The target is a putative NAD(P)H nitroreductase from Actinomycetota. Its site combines a proline-rich loop near the C-terminus, a loop near the N-terminus, a short stretch of strand and a helical patch of lysines and arginines.

Target sequence: MTVPLTPSDRIAAVDSVIRGRRTCLQVDPDRRVERDVVAELCDLATWAPNHRRTEPWRFAAFDGDGRERLGDCLADALAARGAPPERVTKTRRKYLRAPVVVVVATSLGVDEVDTAERRDAVAAGVQNLLLAATARGLASFWSSVPVPDASELLDLCGFESGARAIAAIYLGHPTGECPPPPRRRAAVGWIS

Starting minibinder, 64 residues: MVFTEKLKAFIELLKKSGIDEKLDEAVKEFLEELAKTGMSDEEAEDELAVRLYEVYERHLNDDD

Predicted complex (target, then binder):
Amino acid sequence: MTVPLTPSDRIAAVDSVIRGRRTCLQVDPDRRVERDVVAELCDLATWAPNHRRTEPWRFAAFDGDGRERLGDCLADALAARGAPPERVTKTRRKYLRAPVVVVVATSLGVDEVDTAERRDAVAAGVQNLLLAATARGLASFWSSVPVPDASELLDLCGFESGARAIAAIYLGHPTGECPPPPRRRAAVGWIS
Amino acid sequence: MVFTEKLKAFIELLKKSGIDEKLDEAVKEFLEELAKTGMSDEEAEDELAVRLYEVYERHLNDDD
């Protein structure tokens, strides 16, 4: 049951969540994030603006042993491409650092402009996901994906050929504070 | 240069990722560069914060 927020409460809530979101891996890897929560976060991502309504987002969530399968998949793909052994070893294990990792991909467009616009929509969706996670008291970290268009990865995720992963999102219950990003106040140029 | 309490607290948060040596090296390198600039203390702290945060981000992503 929800009650509409007043205008000032909406402002405070949104501003607080935007300012509070940060890159954070201070999480308990053994404390579950419920699958219904992860599904809701992914659903909220799809409320991003999407030019021509192409629905370009693809989500694959990994928990439990699935995180090992993700690490094995990406590590093997890197090894097959000649990556240094140290990088292969680190990639195999790194997705165990949170109880859930969500791979987010964008579909291939009909041309470069369409592909770029699809990526823009998916990135805006990822930001929605991160804000929604922050609002629920979850920590998150948007990591890049090695070999983001590898057929092995796409098969594991259930994504179509031509998709390209743009994020591995770590999600978990926080165990400590993370540093706020340093930033400069935006400069706005006015044209009259 | 003398670090503000804000910068000290920021550095302590970064250290929770286990990167103390990398942060110490970055601070040392920055202070050596600072000796060669006309940068104000405020500008110097802002620039250092950005550099230390980059160390943190690279650490989180270095396994890529």

All structures and binding outcomes here come from computation, and none has been measured. Each variant is built on the template, meaning the best design so far.

The first variant pairs L13A with Y56E. Binder Leu13, in helix 1, rests on target Glu177 and Pro179, while Tyr56, in helix 3, meets the same proline and hydrogen-bonds to the target's Thr23 backbone. These swaps are predicted to strongly disfavor binding. No reliable pose emerges, so there are no new contacts to read. Stripping two side chains from Pro179 is a plausible cause.

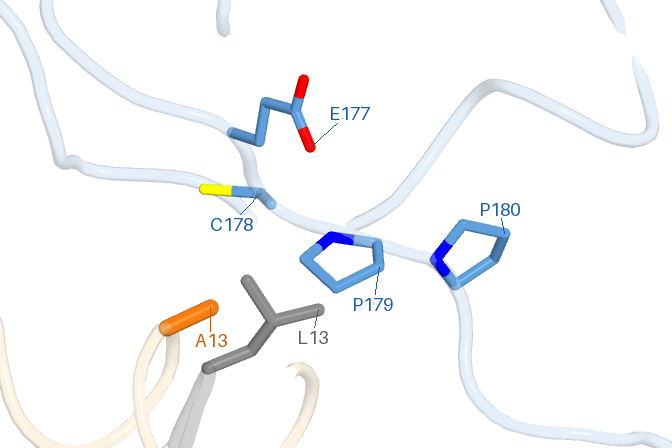
L13A beside target Glu177 to Pro180, with the old side chain gray, the new one orange and target residues blue. These views use one predicted model apiece and draw its polar contacts as dashes; the description keeps to bonds found in a majority of the models.

D64E lengthens the binder's last residue, which has no stable target contact. Compared with the template, it is predicted to preserve affinity. Glu64 only grazes target Lys90, apparently too little to matter, and is not kept.

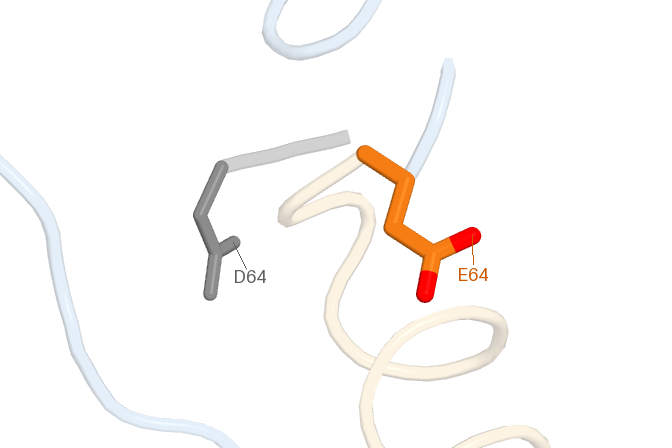
D64E, with the old binder overlaid on the new pose and no target residue near enough to draw.

Next come K16Q and V50E. Binder Lys16 brushes target Gln26 and Glu177, and Val50 in helix 3 sits against target Pro182. On a quick pass, the pair seems binding-neutral in the model. Gln16 stays peripheral, while Glu50 keeps Pro182 and forms a salt bridge with target Arg184. Binder Tyr53 loses target Pro179, perhaps offsetting that gain. The template stands.

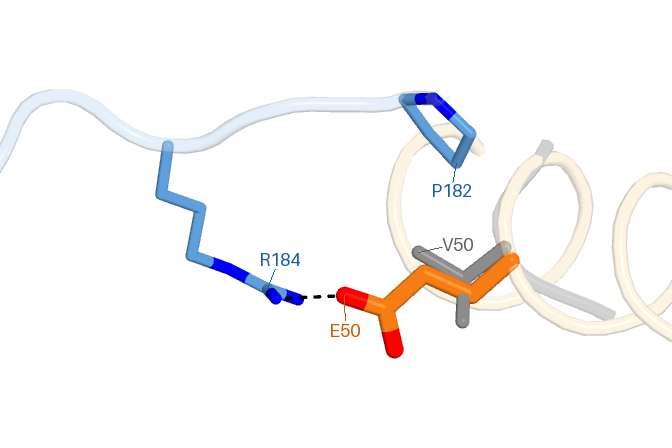
V50E with target Pro182 and Arg184.

D63E alters a binder tail residue that skims target Arg87 and Lys94. One would expect this variant to bind about as tightly as the template. Glu63 finds no lasting partner, but there was probably little to lose. The swap is set aside.

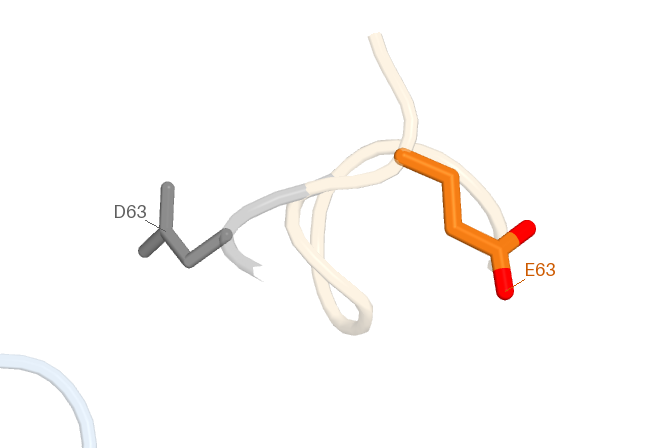
D63E, with the old binder superimposed on the new pose and no target residue within drawing range.

L13F and D63V replace the binder leucine on target Glu177 and Pro179 and that same lightly engaged aspartate. If the binder takes on both, its engagement is predicted to be impaired. Phe13 retains only Pro179, and Val63 has no stable contact. Binder Tyr53 leaves Pro179, and Tyr56 loses its bond to target Thr23. The bulky ring may unseat its neighbors, though the two swaps cannot be separated.

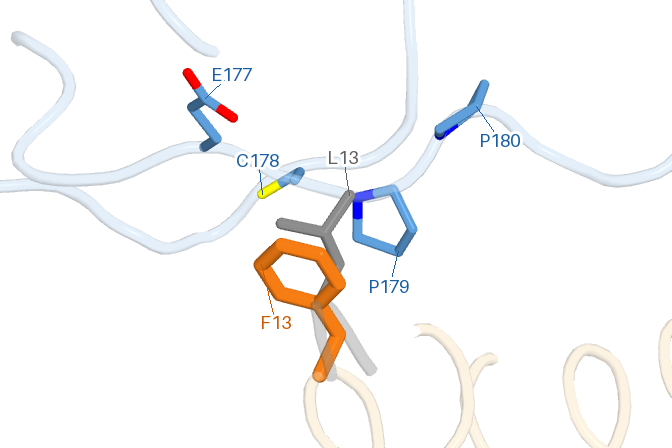
L13F with target Glu177, Cys178, Pro179 and Pro180.

L13I comes with D46Y. Binder Leu13 lies on target Glu177 and Pro179, whereas Asp46 in helix 3 has no regular partner. The modelled grip of this variant tightens, and it becomes the template. Ile13 adds target Cys178, and Tyr46 lies along target Pro182, Arg183 and Arg184. Binder Lys16 gains a salt bridge to Glu177 and Leu60 reaches target Thr23, although binder Asn61 leaves target Phe141. Broader coverage of the proline-rich loop likely helps, through either swap or both.

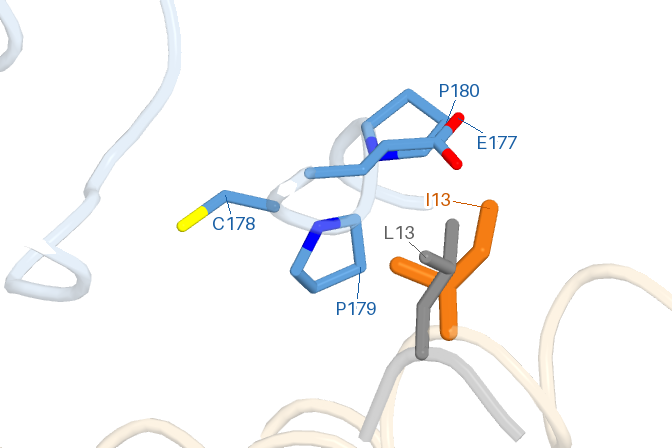
L13I with target Glu177 to Pro180.

Y56F removes the hydroxyl from the binder tyrosine that bonds to the target's Thr23 backbone and leans on Pro179. This interface swap heavily disfavors computed binding. Phe56 keeps Pro179 but cannot make the hydrogen bond. Binder Ile13, Lys16 and Leu60 also lose contacts with target Glu177, Gln26 and Thr23, respectively, suggesting that the hydroxyl holds the surrounding interface in register.

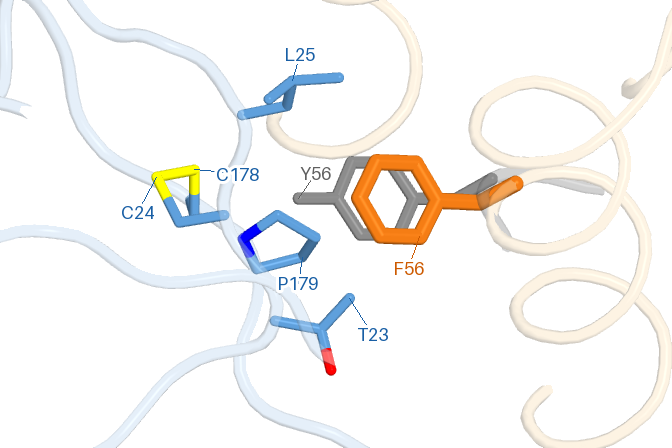
Y56F with target Thr23, Cys24, Leu25, Cys178 and Pro179.

K16N is combined with A49M. Binder Lys16 makes a backbone hydrogen bond with target Gln26 and a salt bridge with Glu177, and Ala49 in helix 3 rests on target Pro182. Compared with the template, the pair is predicted to enhance affinity, and both swaps carry forward. Asn16 keeps the Gln26 bond and trades the salt bridge for a hydrogen bond to the Glu177 backbone. Met49 only brushes Pro182, while binder Glu47 pairs with target Arg184. A short link to the backbone may steady the loop better than flexible lysine does, but neither swap is tested alone.

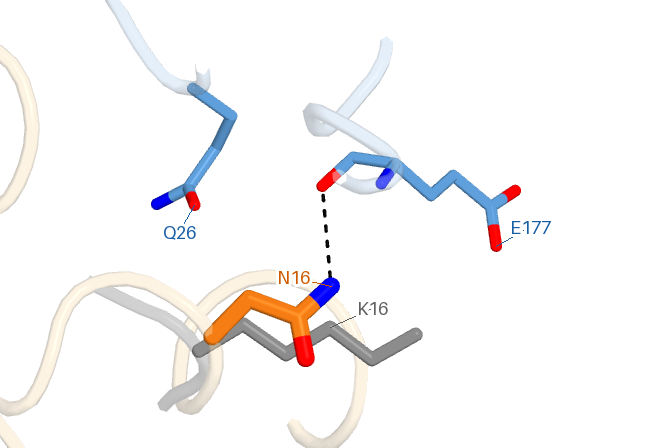
K16N with target Gln26 and Glu177.

N61E puts an acid at the end of binder helix 3, where Asn61 has a backbone hydrogen bond with target Lys94. At first look, it seems to help predicted binding, and it joins the template. Glu61 keeps that bond, settles against target Phe141 and Ser143, and hydrogen-bonds to Ser143 and the Ser144 backbone. Binder Asp63 gains a salt bridge to target Arg87, while Glu47 loses its bridge to target Arg184. The longer side chain probably brings its carboxylate within reach of both serines.

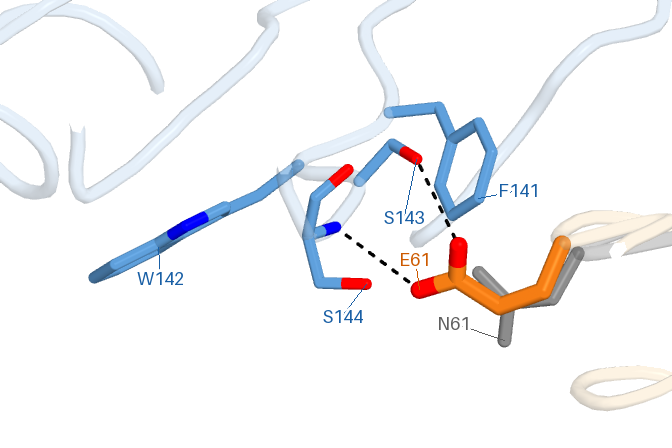
N61E with target Phe141, Trp142, Ser143 and Ser144.

D63Y replaces the binder aspartate that now bridges target Arg87 and Lys94. One would expect this variant to bind more weakly than the template. Tyr63 merely grazes target Arg87 and Lys90, and the likely cost is the loss of charge pairing with this basic patch.

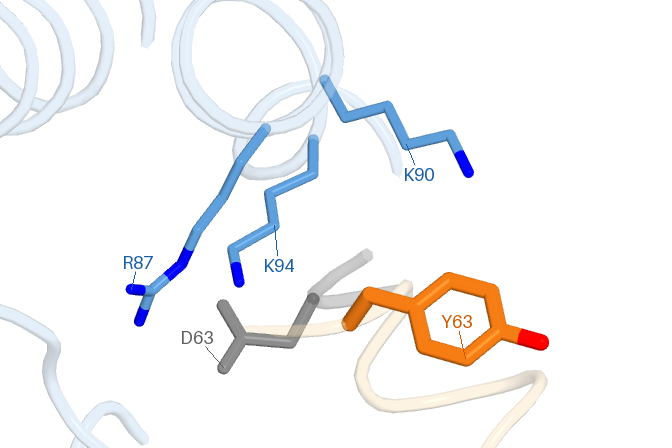
D63Y with target Arg87, Lys90 and Lys94.

L60F and D62E come together. Binder Leu60 nestles among target Thr23, Leu25 and Phe141, with a backbone hydrogen bond to Arg97, and binder Asp62 forms a salt bridge with target Lys90. With both swaps, modelled engagement is severely impaired. Phe60 loses Thr23, which binder Tyr56 now presses against, and Glu62 scarcely reaches Lys90. Binder Glu61 and Asp63 lose their bonds to target Lys94, as does Asp64 to Lys90. Either larger side chain could be displacing the tail.

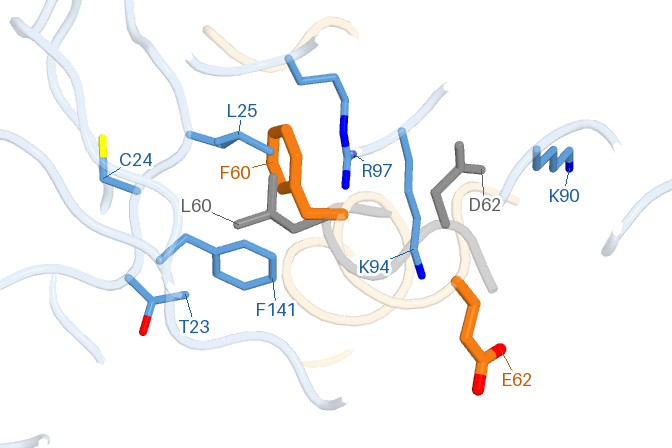
L60F and D62E with target Thr23, Cys24, Leu25, Lys90, Lys94, Arg97 and Phe141.

I13A and D63E change the binder isoleucine spanning target Glu177 to Pro179 and the aspartate paired with target Arg87 and Lys94. The predicted grip loosens sharply. Ala13 holds only Pro179, and Glu63 only Lys94. Binder Asn16 loses its Glu177 bond, and binder Tyr53 slips off Pro179. Lost packing at position 13 is a reasonable suspect, but D63E may contribute, since its earlier neutral result predates those salt bridges.

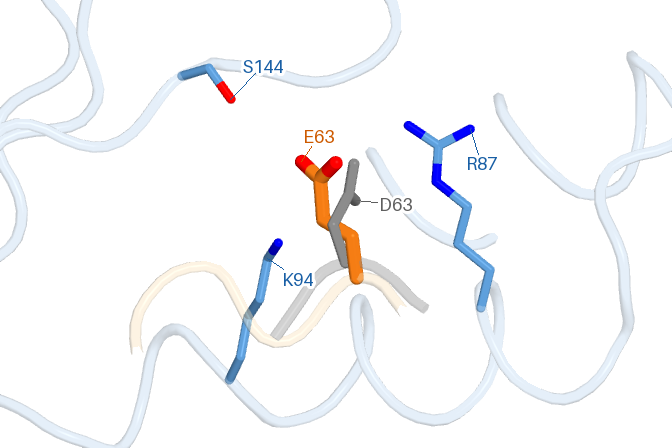
D63E with target Arg87, Lys94 and Ser144.

F10E places a charge in binder helix 1, where Phe10 covers target Pro179. The swap is computed to disfavor binding. Glu10 only skims target Pro180, which binder Tyr53 now contacts, and binder Asp63 loses its bridge to target Arg87. A carboxylate is presumably a poor substitute for a ring against nonpolar proline.

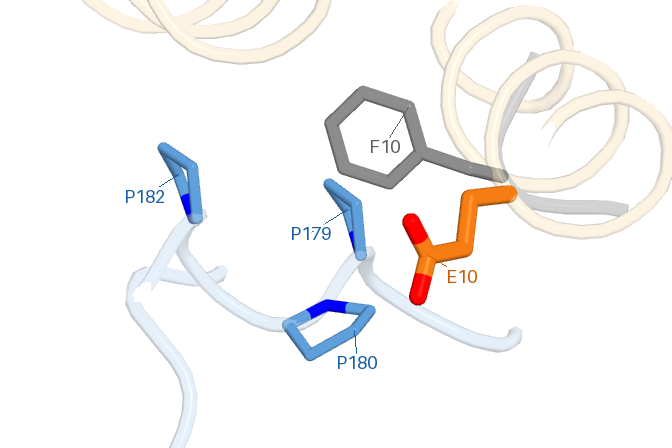
F10E with target Pro179, Pro180 and Pro182.

Y56W is paired with H59N. Binder Tyr56 links the target's Thr23 backbone and Pro179, while binder His59 lightly touches target Arg97. Relative to the template, the pair is predicted to greatly reduce affinity. Trp56 lies against Thr23 and Pro179 without the hydrogen bond, and Asn59 remains marginal. Binder Leu60 loses target Thr23 and Leu25, and Asp64 its bond to target Lys90. The parallel with Y56F points to the missing hydroxyl, although H59N is not ruled out.

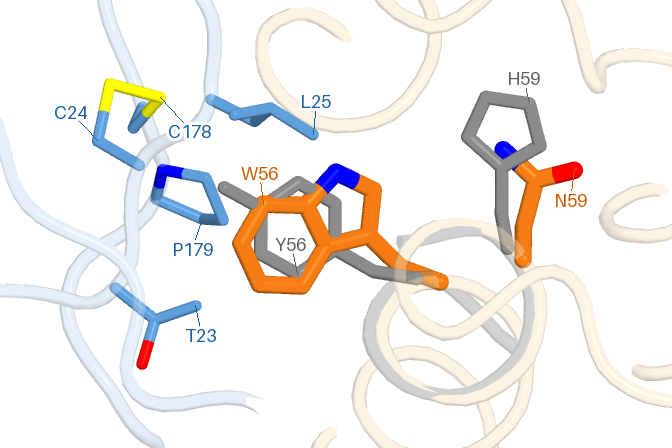
Y56W and H59N with target Thr23, Cys24, Leu25, Cys178 and Pro179.

I13V trims one carbon from the binder side chain lying across target Glu177, Cys178 and Pro179. On a quick pass, the prediction seems binding-neutral. Val13 keeps all those contacts, suggesting that a smaller beta-branched residue suffices. The template retains Ile13.

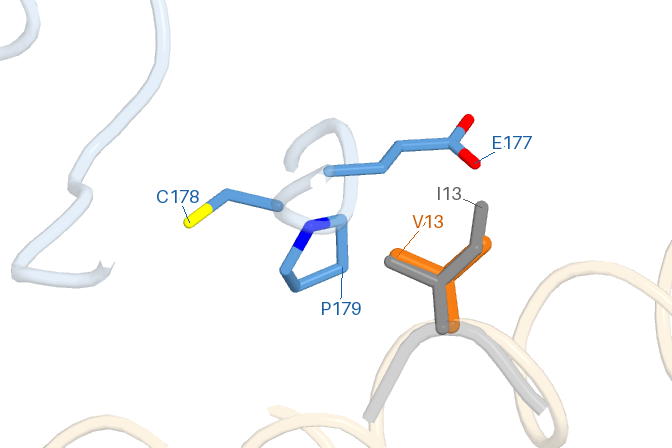
I13V with target Glu177, Cys178 and Pro179.

The best design overall carries L13I, K16N, D46Y, A49M and N61E. It is predicted to bind far better than the start, with a confidently modelled interface.

Final sequence: MVFTEKLKAFIEILKNSGIDEKLDEAVKEFLEELAKTGMSDEEAEYELMVRLYEVYERHLEDDD

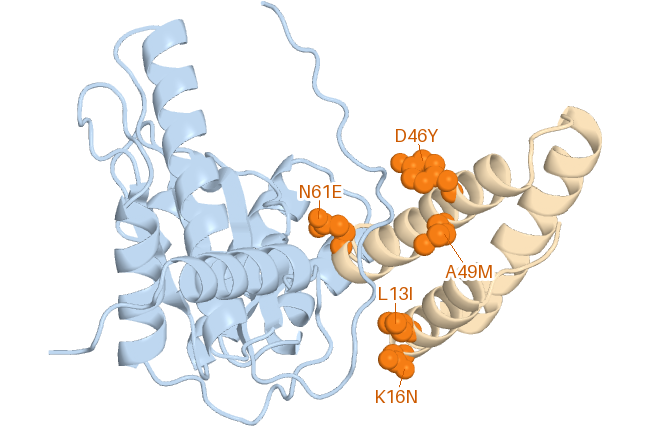
The final complex, with the target pale blue, the binder pale orange and side chains that differ from the start as orange spheres.

The predictions favor a binder that covers the target's proline-rich loop with nonpolar and aromatic side chains: Phe10, Leu14, Val50, Tyr53 and isoleucine or valine at position 13. Binder Tyr46 and Asn16 extend the contact along that loop, though each arrives with another swap. Position 56 calls for tyrosine, whose hydroxyl reaches the target's Thr23 backbone, and leucine suits position 60. The binder's C-terminal end does best acidic, with Glu61 at target Ser143 and Ser144, and Asp62 and Asp63 facing the basic patch. The predictions argue against removing the Tyr56 hydroxyl, putting an acid at position 10 or giving up the charge at 63. Less certainly, because the evidence comes from paired swaps, they also discourage alanine or phenylalanine at 13 and larger side chains at 60 and 62.